Interviewer: The target is Spore-associated protein A, from Streptosporangiales: MGKVRRTAALALGMAATLAGSVALSSPAMAASSPVEACGGGSYHVIDQAGLGKYATVYLLYNGSTNCVVTWKKAPYAGGTMRISGYLEVPAINKIDSDAGNYRYYAGPVKFSAAGKCIRWGGSYGLSDPFITYHSPLGHCG

The starting minibinder is: MKEKIKKRLKKLIKQLMKLEDKGILSPEAKQRYYRVLIYYGELKNNPDEYASKILSLGKQIIKAAKEKGFKVEDN

Designer: Every structure and outcome here is a computed prediction, with no measured affinity behind it.

Interviewer: What happens with L37I, in the binder's second helix?

Designer: The starting design has no reliable pose, so L37 has no known partners. The predicted effect is neutral. Rearranging the side chain's branch leaves the placement just as uncertain, and we keep leucine.

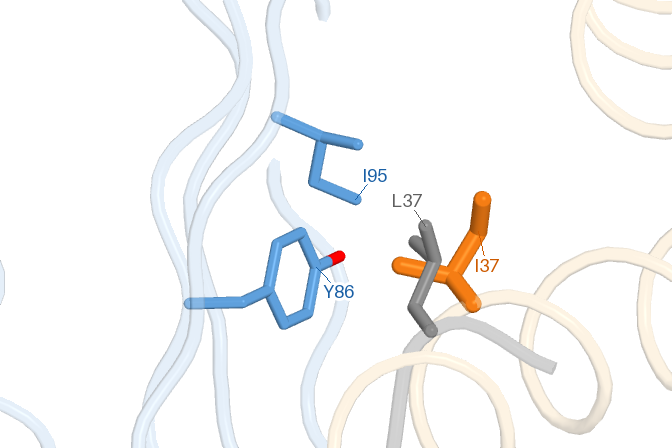
Binder substitution L37I near target Y86 and I95, with the old side chain gray, the new one orange and target residues blue. The close-ups each come from a single predicted structure, whose polar contacts are dashed; the text goes by what most predictions agree on, which may be fewer bonds.

Interviewer: And I13V, in the first helix?

Designer: I13 has no dependable contacts either. Removing a methyl group is expected to hurt, though with neither version docking convincingly, I can't say why.

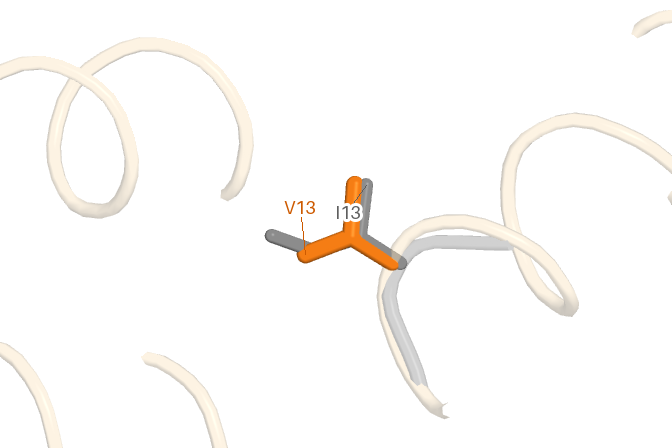
I13V, with the old binder overlaid on the new pose and no target residue close enough to draw.

Interviewer: What about M17V, in the same helix?

Designer: What M17 touches is also unknown at this point. The shorter, branched valine makes no appreciable difference to the prediction, and the pose stays unresolved.

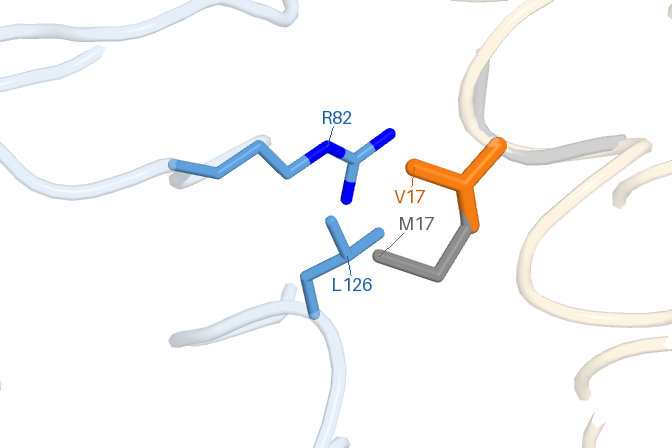
M17V near target R82 and L126, with the old binder overlaid on the new pose.

Interviewer: How does Q31D fare?

Designer: Q31, in helix 2, likewise has no assignable partner. The modelled interface improves greatly, making this the best design so far. The binder now has a credible pose, yet D31 makes no consistent contact with the target. The benefit may be indirect, perhaps through the helix's local shape or charge.

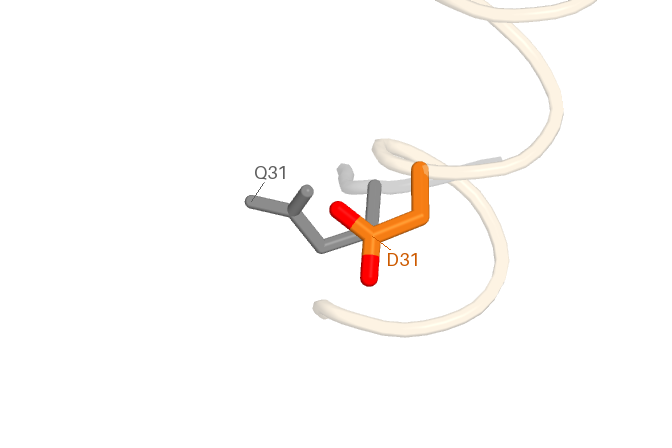
Q31D, with no target residue within drawing range.

Interviewer: With D31 in place, what does L37H do?

Designer: In this pose, binder L37 rests against target Y86 and I95 and has a backbone hydrogen bond to S97. The predicted effect is negative. Histidine keeps those contacts and adds a hydrogen bond to target E88, but binder Y34 loses touch with Y86. A polar ring probably suits this hydrophobic patch less well, even with the extra bond.

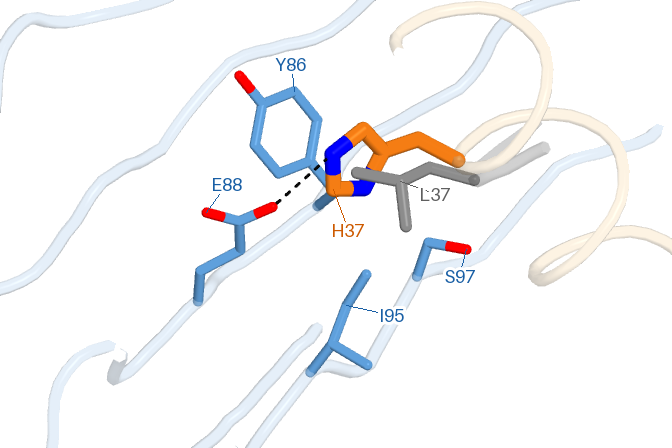
L37H among target Y86, E88, I95 and S97.

Interviewer: What about E28I together with G41N?

Designer: Both are in helix 2. E28 has no lasting target contact, while G41's backbone hydrogen-bonds to target S97 and to the backbone of A99. The modelled interface deteriorates sharply, and the pose becomes unreliable. I suspect asparagine crowds a close approach that glycine allows, but this mutant cannot separate the two substitutions.

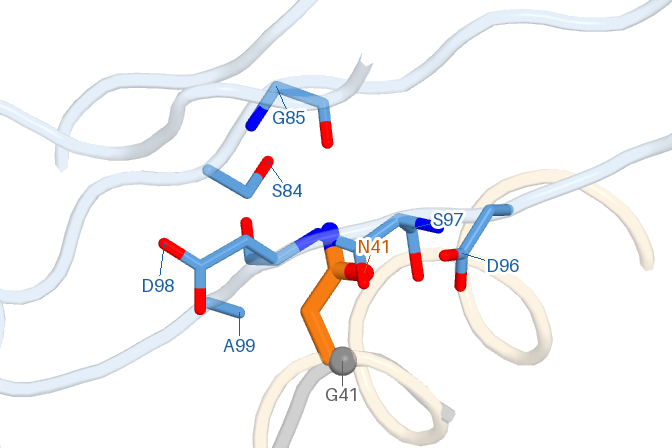
G41N overlaid on the earlier pose, beside target S84, S97, D98 and A99.

Interviewer: What does K14Y do in helix 1?

Designer: Binder K14 lies against target N93. The prediction is essentially unchanged. Tyrosine keeps that contact and also reaches target I95, so extra contact alone apparently isn't enough. Lysine stays.

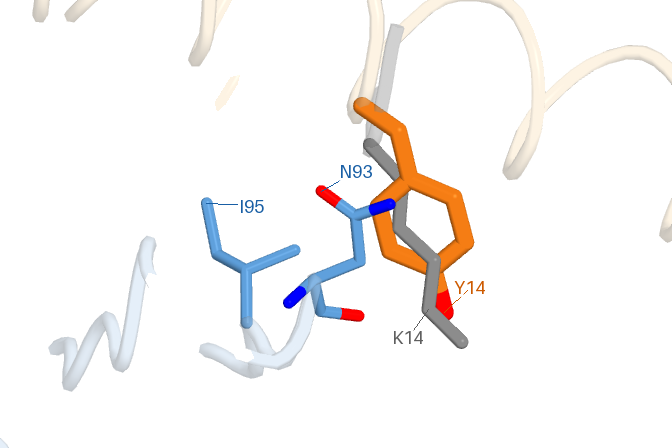
K14Y beside target N93 and I95.

Interviewer: And I5V?

Designer: I5, early in helix 1, has no regular partner on the target. This substitution is expected to help, and it joins D31 in the best design so far. Valine doesn't engage the target either, so the contacts leave the gain unexplained.

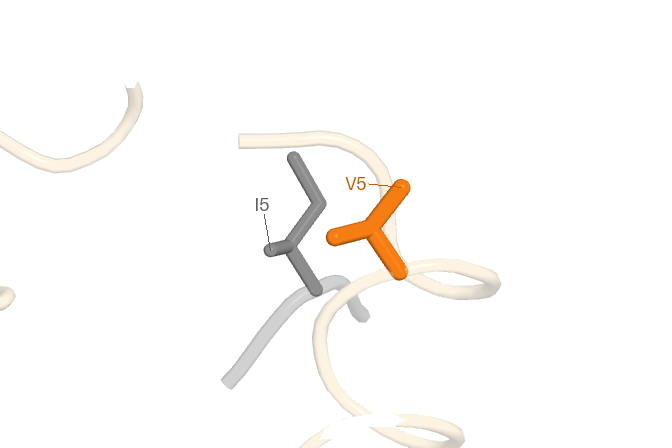
I5V, with no target residue near enough to show.

Interviewer: How does L37M compare with that design?

Designer: Binder L37 still meets target Y86, I95 and S97. Here the predicted effect is strongly negative. Methionine retains those partners, but the surroundings shift. Binder Y33, I38 and Y40 pick up target R119, S123 and I95, respectively, while binder I13 leaves target I95 and binder M17 leaves target K94. The longer, flexible side chain may change how the helices sit.

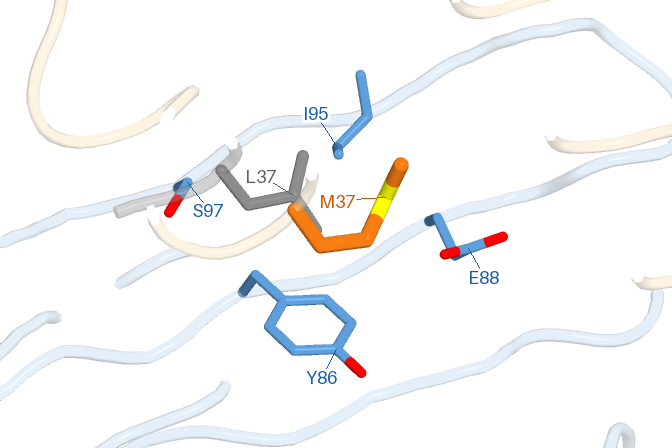
L37M with target Y86, E88, I95 and S97.

Interviewer: What happens with E42Q, in helix 2?

Designer: Binder E42 sits against target R82, A99 and G100, forming a salt bridge with the arginine. The substitution is expected to hurt badly. No trustworthy pose remains. Glutamine is nearly the same size but uncharged, which suggests that the charge pairing with R82 anchors the binder.

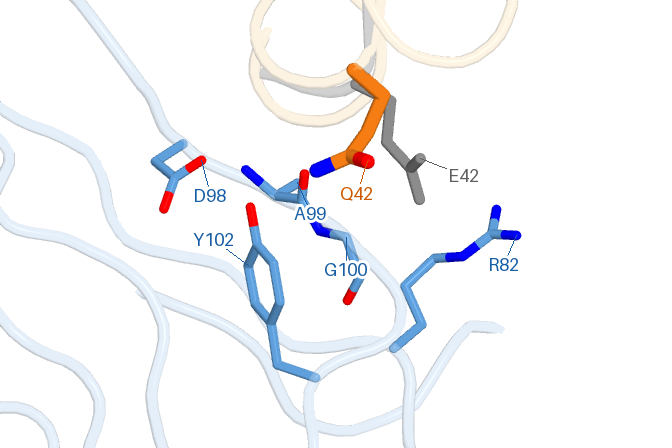
E42Q overlaid on the earlier pose, near target R82, A99 and G100.

Interviewer: And K14L combined with I38A?

Designer: Binder K14 touches target N93, and I38, in helix 2, touches target L126 and F130. The modelled interface improves, and both substitutions enter the best design so far. L14 keeps N93, while A38 keeps only F130. Binder E42 and Y50, the latter in helix 3, now reach target L126, and binder Y40 meets S97. Some contacts go, including binder L37's with I95. Alanine may let the helix settle differently, and leucine favors helices, but neither can take the credit alone.

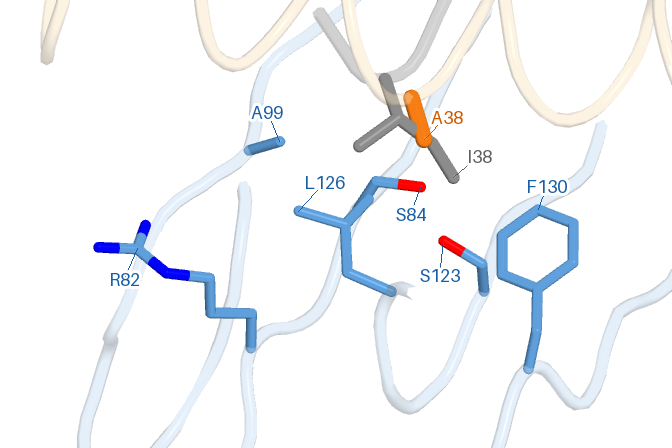
I38A near target S123, L126 and F130.

Interviewer: What about K10Y with E42G?

Designer: Binder K10, in helix 1, only grazes target I95. E42 has its salt bridge with target R82 and also contacts A99 and L126. The pair has a large negative predicted effect. Y10 leans on I95 and hydrogen-bonds to its backbone, but G42 scarcely reaches R82 or A99. Losing the salt bridge is the likely cause, given E42Q, although the tyrosine could contribute.

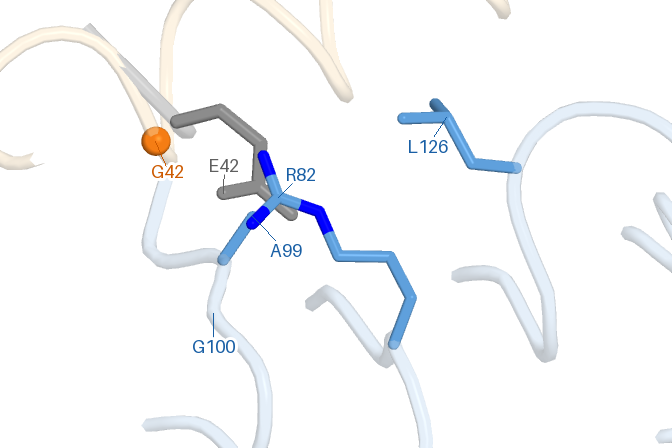
E42G near target R82, A99, G100 and L126.

Interviewer: And I13Y with E42Y?

Designer: Binder I13 rests on target I95, and E42 is paired with R82 as before. The modelled interface deteriorates severely. Y13 keeps I95 and adds a hydrogen bond to target E88, while Y42 lies against target A99, G100 and L126. The R82 salt bridge is gone, as is one between binder E20 and target R119. Aromatic packing seems a poor replacement for charge pairing, though either tyrosine may share the blame.

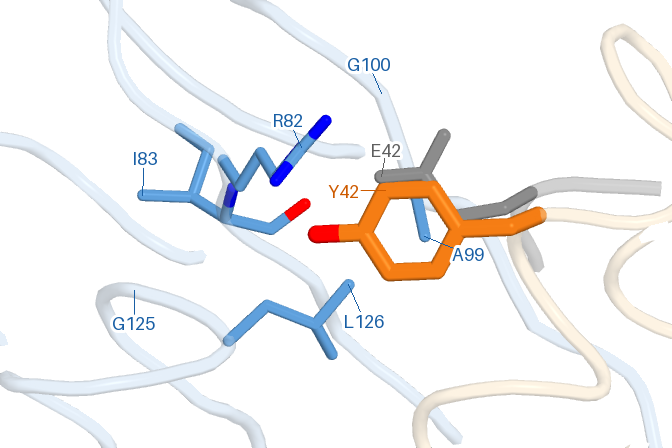
E42Y near target R82, A99, G100 and L126.

Interviewer: What does L37V do?

Designer: Binder L37 now touches target Y86 and keeps its backbone bond to S97. The modelled interface holds about level. Valine preserves both and regains target I95, while binder Y34 meets Y86 and binder A38 loses F130. Compared with histidine and methionine, a compact aliphatic side chain seems easier to accommodate here. With no clear gain, leucine stays.

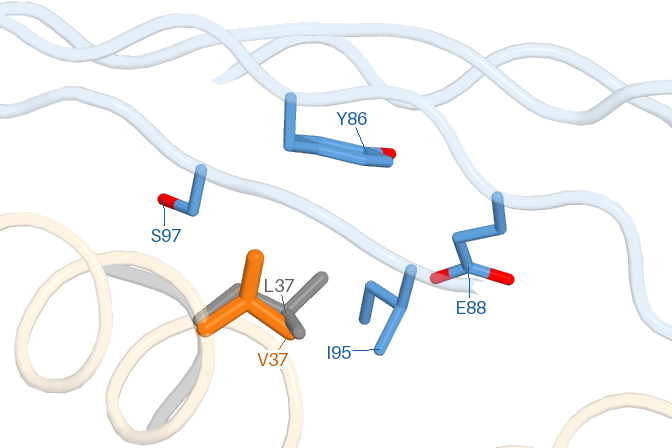
L37V among target Y86, E88, I95 and S97.

Interviewer: What about G41N on its own?

Designer: Binder G41 still makes its backbone hydrogen bonds to target S97 and A99. The substitution is expected to hurt greatly. The pose is again unreliable, this time without E28I, so asparagine is enough to do the damage. There is probably too little room for it where the two backbones meet.

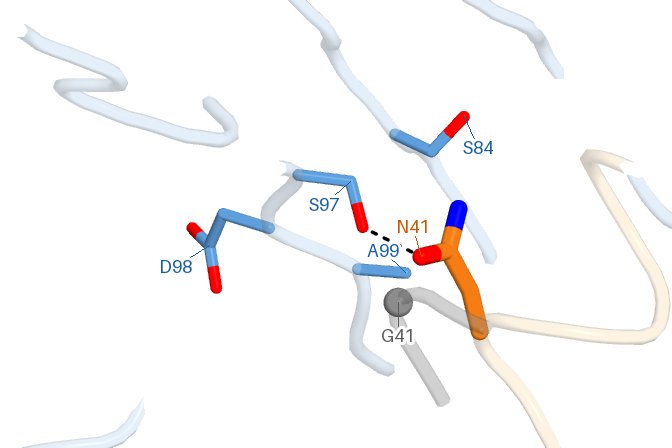
G41N beside target S84, S97, D98 and A99.

Interviewer: And K10P?

Designer: Binder K10 just brushes target I95. The predicted effect is negligible. Proline has no persistent target contact, and binder Y40 loses S97. The lysine's contact appears dispensable, but proline often disrupts helices, so I wouldn't assume it is harmless to the fold. It isn't carried forward.

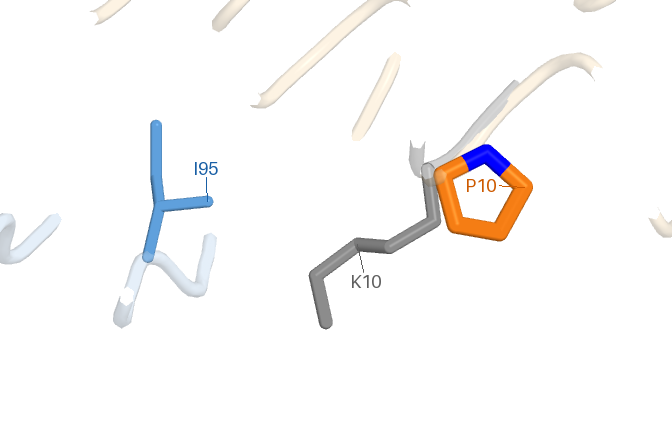
K10P near target I95.

Interviewer: Which design comes out best overall?

Designer: The one carrying I5V, K14L, Q31D and I38A. Its predicted interface is confident and far better than the start's. Its sequence is: MKEKVKKRLKKLILQLMKLEDKGILSPEAKDRYYRVLAYYGELKNNPDEYASKILSLGKQIIKAAKEKGFKVEDN

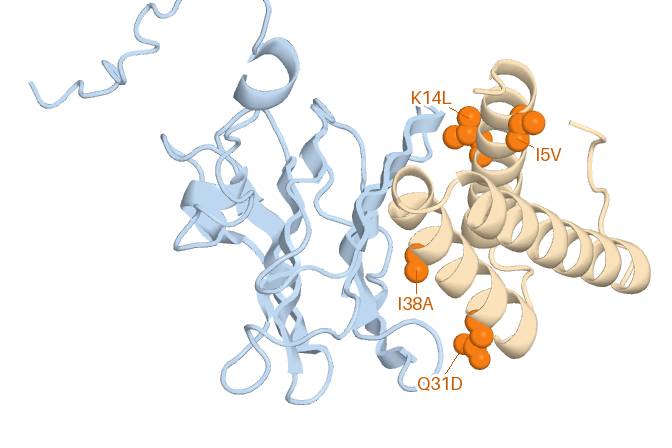
The final complex, with the target pale blue, the binder pale orange and side chains that differ from the start as orange spheres.

Interviewer: What does this target want from a binder?

Designer: The predictions favor a helix lying close against the target's strands. The clearest preferences are glycine at binder position 41, whose backbone bonds to target S97 and A99, and a negative charge at binder 42, facing target R82. Binder 37 suits a compact aliphatic residue, leucine or valine, against target Y86. Alanine at 38, beside target F130, is favored together with leucine at 14, beside target N93.

Other modelled contacts support these, though their individual importance is less clear. Binder I13 and M17 cover target I95, and binder E20 and D21 form salt bridges with target R119. Binder R35, Y39 and Y50 meet target L126, while binder K44 pairs with target D98. The predictions also favor D31 and V5, although neither steadily touches the target.

They argue against asparagine at binder 41, losing the charge at 42, and histidine or methionine at 37. An added hydrogen bond or aromatic contact is not expected to make up for disturbing those positions.